# Redesigning a minibinder against Helicobacter acylphosphatase

The target is acylphosphatase from Helicobacter.

Target sequence: MKHYKITAKGKVQGVGYRNFTKLQADKRHYIGTVQNLENGNVEIYIGLPDYSHLGEFLELLWAGNGRMQTNTFEVEIVKESNFEHKDSKDFQVIS

Starting binder: MSRERVVEVELNLEGDDGRRAKVLLRVRYRDDEVEEVEVVSVKRDVEGSEELSEEEIAEELFEHFAENRFQAPEEVLGWRVRSFTPSRLR

Backbone model:
């Protein structure tokens, strides 16, 4: 299990990004969080089995819901201790 | 008609002794198969070190993306990948 901080940049706020991310993560039983940042980006913390699962997840977000337009991801490998909701039973949207 | 996709990827690498390097590359896919890996630049913390050859980086990453489409590697020439930044160019 590896943990990632993903920052999505593009047309990513006001387009259903956070709810779409939660939907895809819940279907796959991934744990983590998603929230809007004041700078217009979306920030995701997520635990994934490996880089293969990361690549698949990013492709889902790039495909999006028809309104989202992610241009760039910044991905950092992080420690589990950086998760605020690591004990949650599902993926969490943070307001 | 064939489909072309170009993704620009920035990799931040860390060696076992804490040395850092930043590699900028472009990965070209045609019909979802890797066609080319171009190393755009390699910036090292320690100038003058040639441990990370552009030719060897391109060769290893081409083999990687041929097997692991749309995925970042865990290591490049023995250096760990600490972060990466894929950007869709086309």
């Amino acid at each position: 299990m590896k943990h990632y901080k993903i920052t999505a940049k593009g047309k990513v706020q006001g387009v259903g990004y956070r709810n779409f991310t939660k939907l895809q993560a819940d279907k796959r039983h991934y744990i983590g969080t998603v929230q809007n940042l004041e700078n217009g980006n979306v920030e995701i913390y997520i635990g994934l089995p490996d880089y293969s699962h990361l690549g698949e997840f990013l492709e889902l977000l790039w495909a999006g819901n028809g309104r989202m337009q992610t241009n760039t991801f910044e991905v950092e490998i992080v420690k589990e201790s950086n998760f605020e909701h690591k004990d949650s039973k599902d993926f969490q949207v943070i307001s | 008609m064939s489909r072309e996709r170009v993704v620009e990827v920035e990799l931040n690498l860390e060696g076992d002794d804490g040395r850092r390097a930043k590699v900028l590359l472009r990965v070209r896919y045609r019909d979802d198969e890797v066609e080319e890996v171009e190393v755009v630049s390699v910036k090292r913390d320690v100038e003058g070190s040639e441990e990370l050859s552009e030719e060897e980086i391109a060769e290893e990453l081409f083999e990687h993306f041929a097997e692991n489409r749309f995925q970042a590697p865990e290591e490049v020439l023995g250096w760990r990948v600490r972060s990466f930044t894929p950007s869709r160019l086309r």

Every structure and outcome here comes from computational prediction, not measurement.

## 1. Pro86

Problem: What does isoleucine in place of Pro86 do in the binder's fourth strand?

Solution: The candidate ranks far better and becomes the baseline. Both residues touch target Trp62 and share a backbone hydrogen bond with target Phe73. Isoleucine adds no contact of its own, so the gain may come from removing proline, which suits strands poorly.

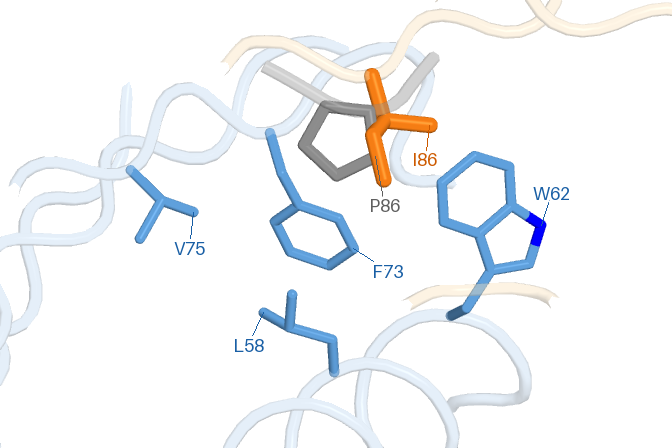
Isoleucine (orange) in place of Pro86 (gray), with target Leu58, Trp62, Phe73 and Val75 (blue). Only one of the repeated predictions is pictured each time, with dashes for its possible hydrogen bonds; the text goes by what most predictions agree on, which may be fewer bonds.

## 2. Gln71 and Phe84

Problem: How about alanine in place of loop residue Gln71 and isoleucine in place of strand residue Phe84?

Solution: The pair underperforms in silico and is dropped. Alanine cannot keep glutamine's hydrogen bond to the target's Tyr51 backbone, while isoleucine retains target Val75 but loses Tyr51 and Leu54. Either mutation could be responsible.

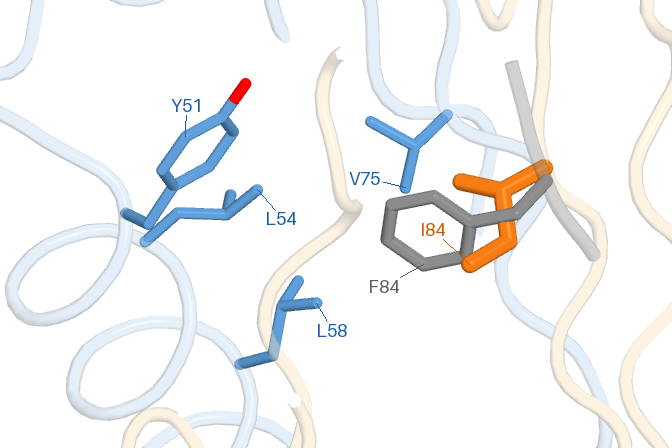
Isoleucine in place of Phe84, with target Tyr51, Leu54, Leu58 and Val75.

## 3. Glu74 and Ile86

Problem: What follows from glycine in place of the binder's loop residue Glu74 and histidine in place of Ile86?

Solution: The mutations are predicted to be tolerated, and the baseline stays. Glycine gives up most contact with target Tyr51, while histidine preserves isoleucine's contacts with target Trp62 and Phe73.

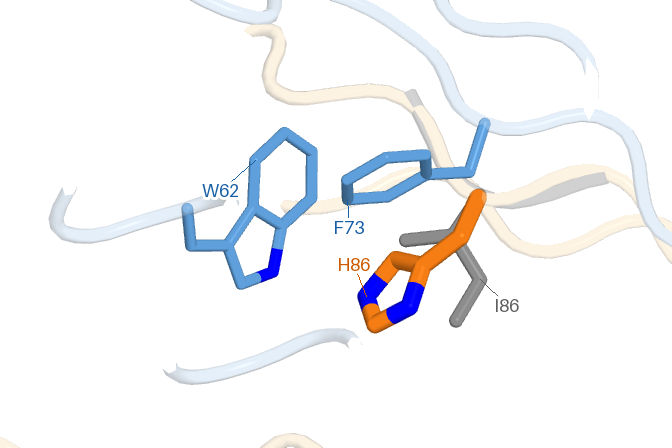
Histidine in place of Ile86, with target Trp62 and Phe73.

## 4. Pro73 and Ser87

Problem: What if the binder has valine in place of loop residue Pro73 and leucine in place of strand residue Ser87?

Solution: It ranks about the same, so neither is kept. Position 73 hardly engages the target either way. Leucine forfeits serine's hydrogen bond to target Thr72, which appears dispensable or offset by new contacts elsewhere.

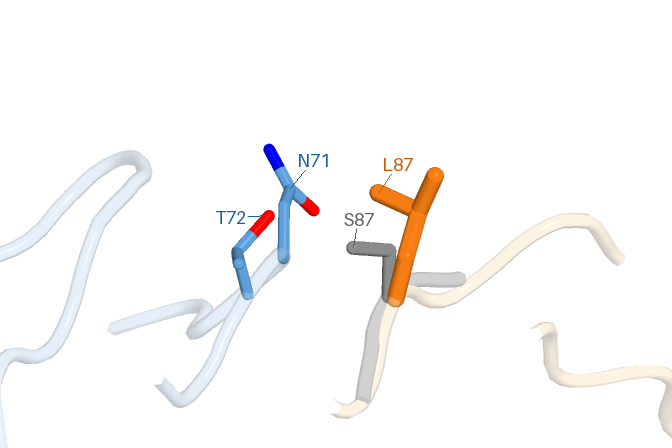
Leucine in place of Ser87, with target Asn71 and Thr72.

## 5. Glu8 and Gln71

Problem: How does the binder fare with arginine in place of first-strand Glu8 and serine in place of Gln71?

Solution: Predicted affinity is far higher, giving a new baseline. Serine keeps the hydrogen bond to the target's Tyr51 backbone. Binder His64 and Asn68 now meet Tyr51 too, and binder Arg69 forms a salt bridge with target Glu59. The smaller side chain may let the loop settle, though Arg8 could contribute despite making no lasting contact.

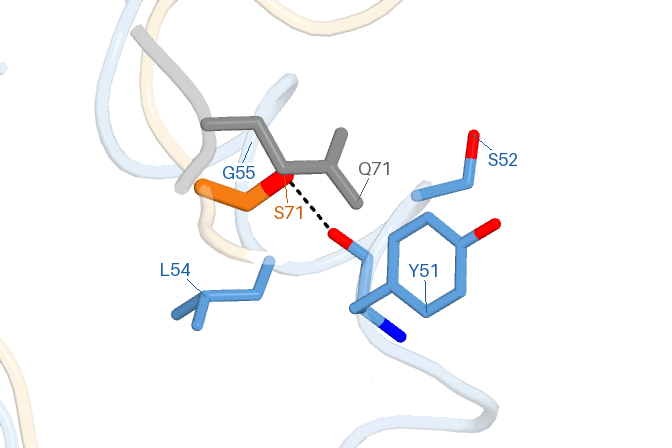
Serine in place of Gln71, with target Tyr51, Ser52, Leu54 and Gly55.

## 6. Ile86

Problem: What is the effect of valine in place of Ile86?

Solution: The ranking barely moves, and isoleucine stays. The backbone hydrogen bond with target Phe73 persists, consistent with both branched residues suiting a strand.

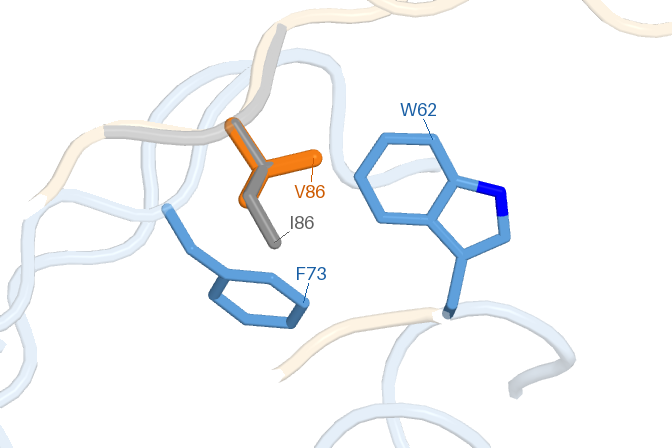
Valine in place of Ile86, with target Trp62 and Phe73.

## 7. Phe84 and Arg88

Problem: What happens with valine in place of Phe84 and leucine in place of Arg88, both on the fourth strand?

Solution: The pair is predicted to be severely damaging and is discarded. Backbone pairing survives, but valine falls short of target Leu54. Leucine still touches target Trp62, yet loses arginine's packing against target Asn71 and its hydrogen bond to the Thr70 backbone. The two effects cannot be separated.

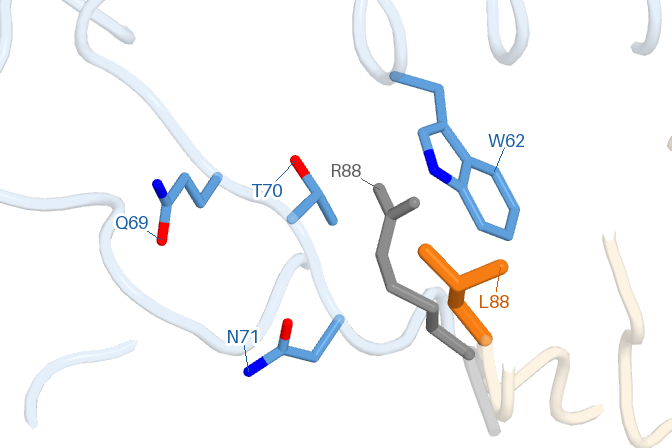
Leucine in place of Arg88, with target Trp62, Gln69, Thr70 and Asn71.

## 8. Phe84 and Thr85

Problem: How does that strand respond to tyrosine in place of Phe84 and asparagine in place of Thr85?

Solution: Predicted affinity is about level, and the baseline holds. Asparagine lies against target Glu74, as threonine does. Tyrosine keeps target Val75 but loses Leu54, suggesting that an aromatic ring matters more than that particular contact.

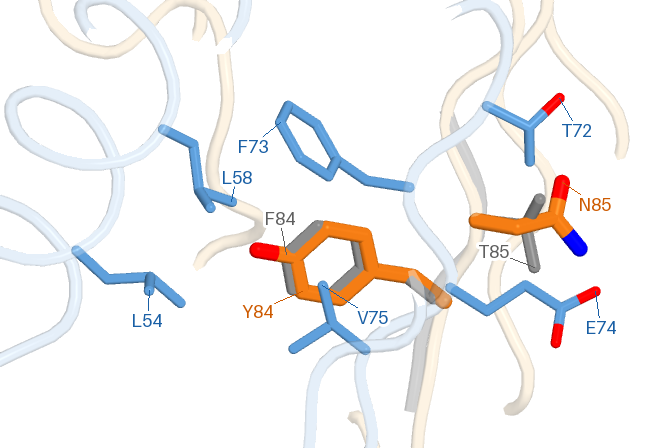
Tyrosine in place of Phe84 and asparagine in place of Thr85, with target Leu54, Glu74, Val75 and neighbors.

## 9. Arg69 and Ser71

Problem: What do tyrosine in place of Arg69 and valine in place of Ser71 do in the binder's loop?

Solution: This candidate ranks worse and is set aside. The salt bridge to target Glu59 and the hydrogen bond to target Tyr51 both disappear. Valine's added contact with target Leu54 and Gly55 apparently does not compensate.

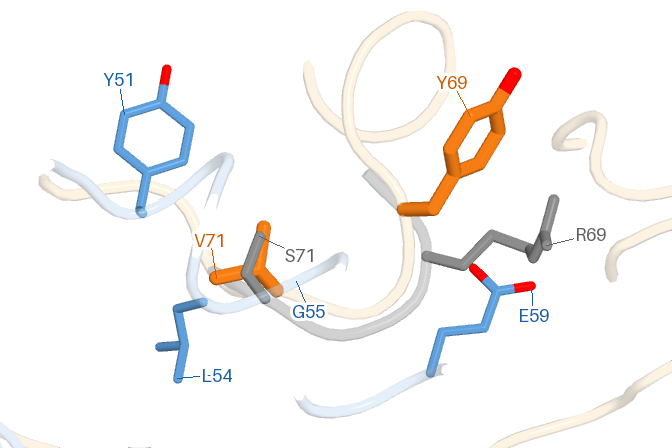
Valine in place of Ser71 and tyrosine in place of Arg69, with target Tyr51, Leu54, Gly55 and Glu59.

## 10. Arg69 and Phe70

Problem: What about proline in place of Arg69 and leucine in place of its loop neighbor Phe70?

Solution: The candidate roughly ties in silico and is not adopted. Proline loses the salt bridge to target Glu59, but binder Arg5 takes it over, perhaps covering the loss. Leucine trades target Gly55 for Leu58 while keeping Glu59 and Trp62.

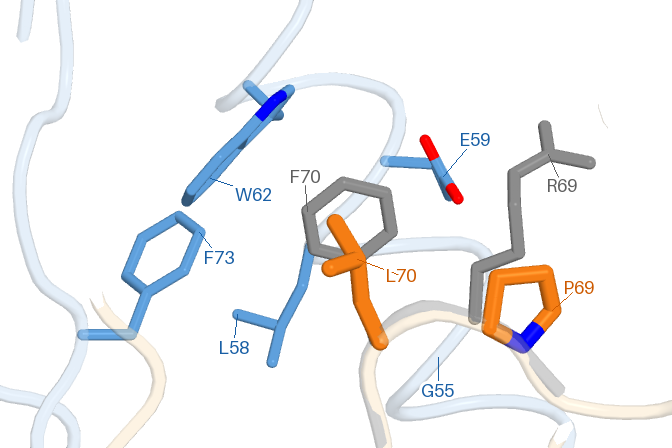
Leucine in place of Phe70 and proline in place of Arg69, with target Gly55, Leu58, Glu59, Trp62 and Phe73.

## 11. Arg69 and Ile86

Problem: How does tyrosine in place of Arg69 combine with histidine in place of Ile86?

Solution: Predicted affinity is lower, so the baseline stands. Histidine maintains backbone pairing with target Phe73, whereas tyrosine abandons target Glu59 with no replacement salt bridge. Since histidine is tolerated in candidate 3, tyrosine is the likelier cause.

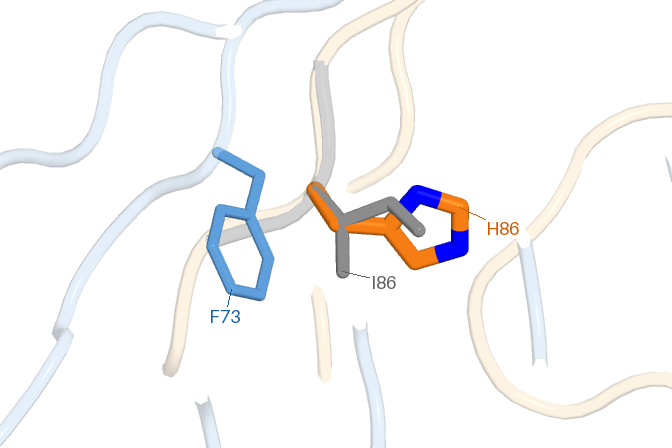
Histidine in place of Ile86, with target Phe73.

## 12. Val6 and Gly48

Problem: What comes of glutamate in place of first-strand Val6 and alanine in place of loop residue Gly48?

Solution: The pair is predicted to be neutral and is not carried forward. Neither position holds a stable contact with the target, before or after.

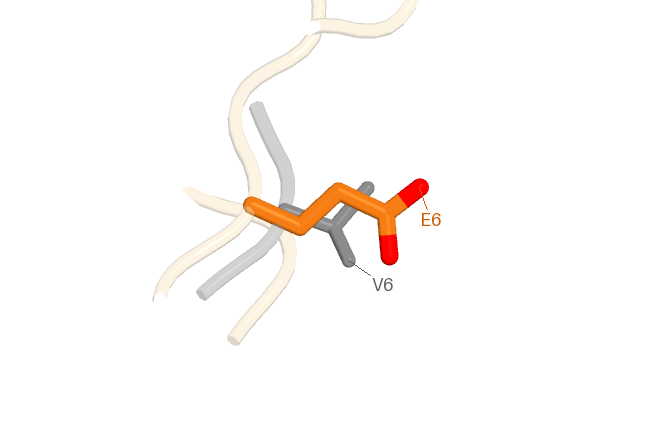
Glutamate in place of Val6, with no target residue near enough to draw.

## 13. Phe70 and Glu74

Problem: What if the binder's loop carries leucine in place of Phe70 and aspartate in place of Glu74?

Solution: This candidate outperforms the baseline in silico and replaces it. Leucine again reaches target Leu58, binder Val7 meets target Trp62, and binder Arg5 takes over from Arg69 in bridging to target Glu59. Aspartate keeps glutamate's salt bridge with target Lys2 and contact with Tyr51. Hydrophobic repacking may help, but leucine alongside Pro69 brings no gain, so it cannot take sole credit.

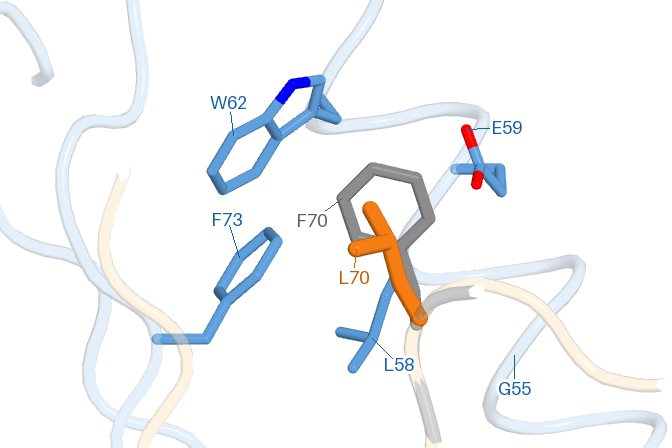
Leucine in place of Phe70, with target Gly55, Leu58, Glu59, Trp62 and Phe73.

## 14. Asp74 and Arg82

Problem: How do tryptophan in place of Asp74 and tryptophan in place of fourth-strand Arg82 perform?

Solution: Together they rank worse and are rejected. Binder Trp82 preserves the backbone hydrogen bond with target Ile77. Binder Trp74 touches target Lys2, Tyr51 and Ile77 but cannot form the salt bridge, and binder Asn68 loses its hydrogen bond to target Ser52. These polar losses may outweigh the added packing.

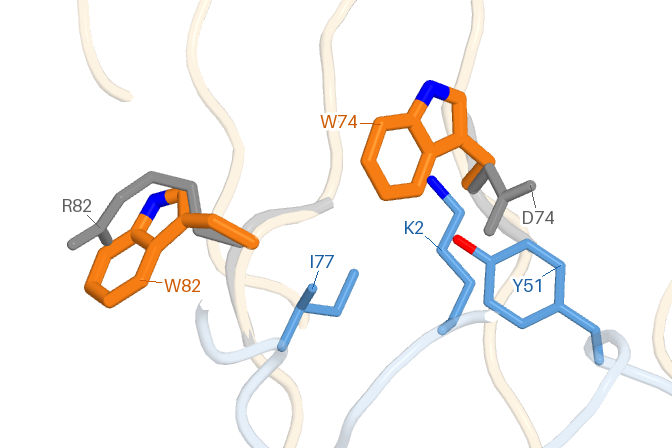
Tryptophans in place of Asp74 and Arg82, with target Lys2, Tyr51 and Ile77.

## 15. Phe84 and Ser87

Problem: What results from leucine in place of Phe84 and aspartate in place of Ser87?

Solution: The combination is predicted to be damaging and is left behind. Aspartate still hydrogen-bonds to target Thr72, while leucine loses target Leu54. The missing aromatic ring is again a plausible cause, though the new charge could contribute.

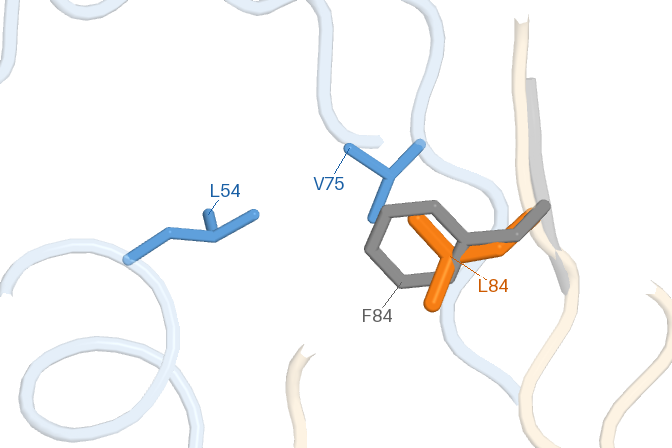
Leucine in place of Phe84, with target Leu54 and Val75.

## 16. Arg5 and Thr85

Problem: What changes with leucine in place of first-strand Arg5 and aspartate in place of Thr85?

Solution: The candidate ranks about level, leaving the baseline intact. Leucine loses the salt bridge to target Glu59, but binder Arg69 resumes it. Aspartate sits near the like charge of target Glu74 without an evident net penalty.

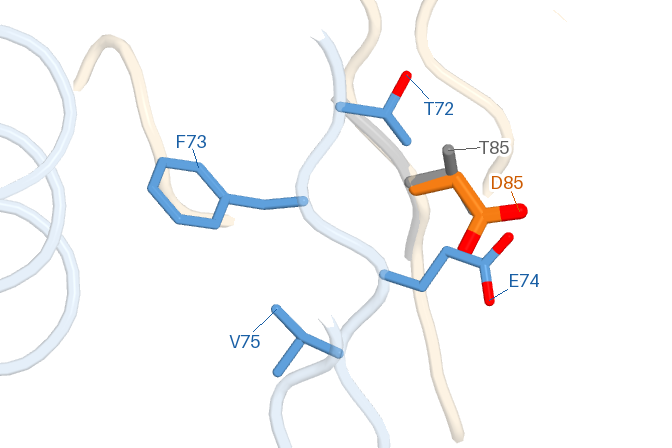
Aspartate in place of Thr85, with target Thr72, Phe73, Glu74 and Val75.

## What this target wants

Candidate 13 is the best overall and ranks far better than the start. It carries the mutations to Arg8, Leu70, Ser71, Asp74 and Ile86.

Final binder: MSRERVVRVELNLEGDDGRRAKVLLRVRYRDDEVEEVEVVSVKRDVEGSEELSEEEIAEELFEHFAENRLSAPDEVLGWRVRSFTISRLR

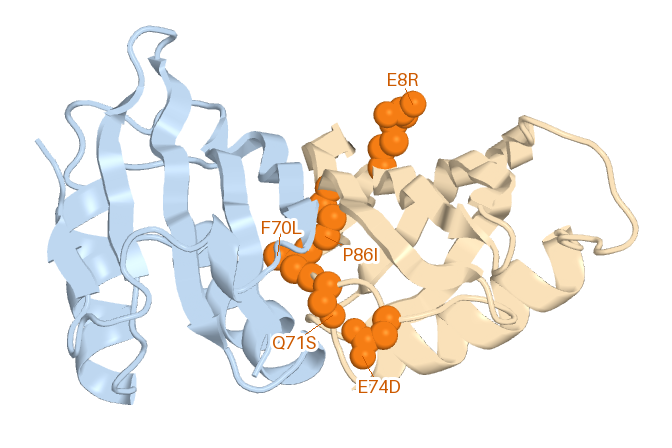
The final complex, with the target pale blue, the binder pale orange and side chains that differ from the start as orange spheres.

The predictions favor a binder strand, residues 82 to 88, whose backbone pairs with target Ile77, Val75, Phe73 and Asn71. Position 86 does well with isoleucine or valine, and replacing its proline is the only gain traced to a single mutation. Paired mutations suggest keeping an aromatic ring at 84, beside target Val75, and arginine at 88, reaching target Trp62 and Thr70. Position 85 appears more permissive.

In the binder's loop, the models favor leucine at 70 against target Leu58 and Trp62, serine at 71 bonding to target Tyr51, and aspartate at 74 facing target Lys2. They also favor an arginine partner for target Glu59, from either binder position 5 or 69.

Besides proline at 86, the predictions argue against aliphatic residues at 84 and tyrosine at 69. More tentatively, they disfavor leucine at 88, nonpolar residues at 71 and the tryptophan pair at 74 and 82. Apart from proline, each of these warnings rests on candidates with two mutations.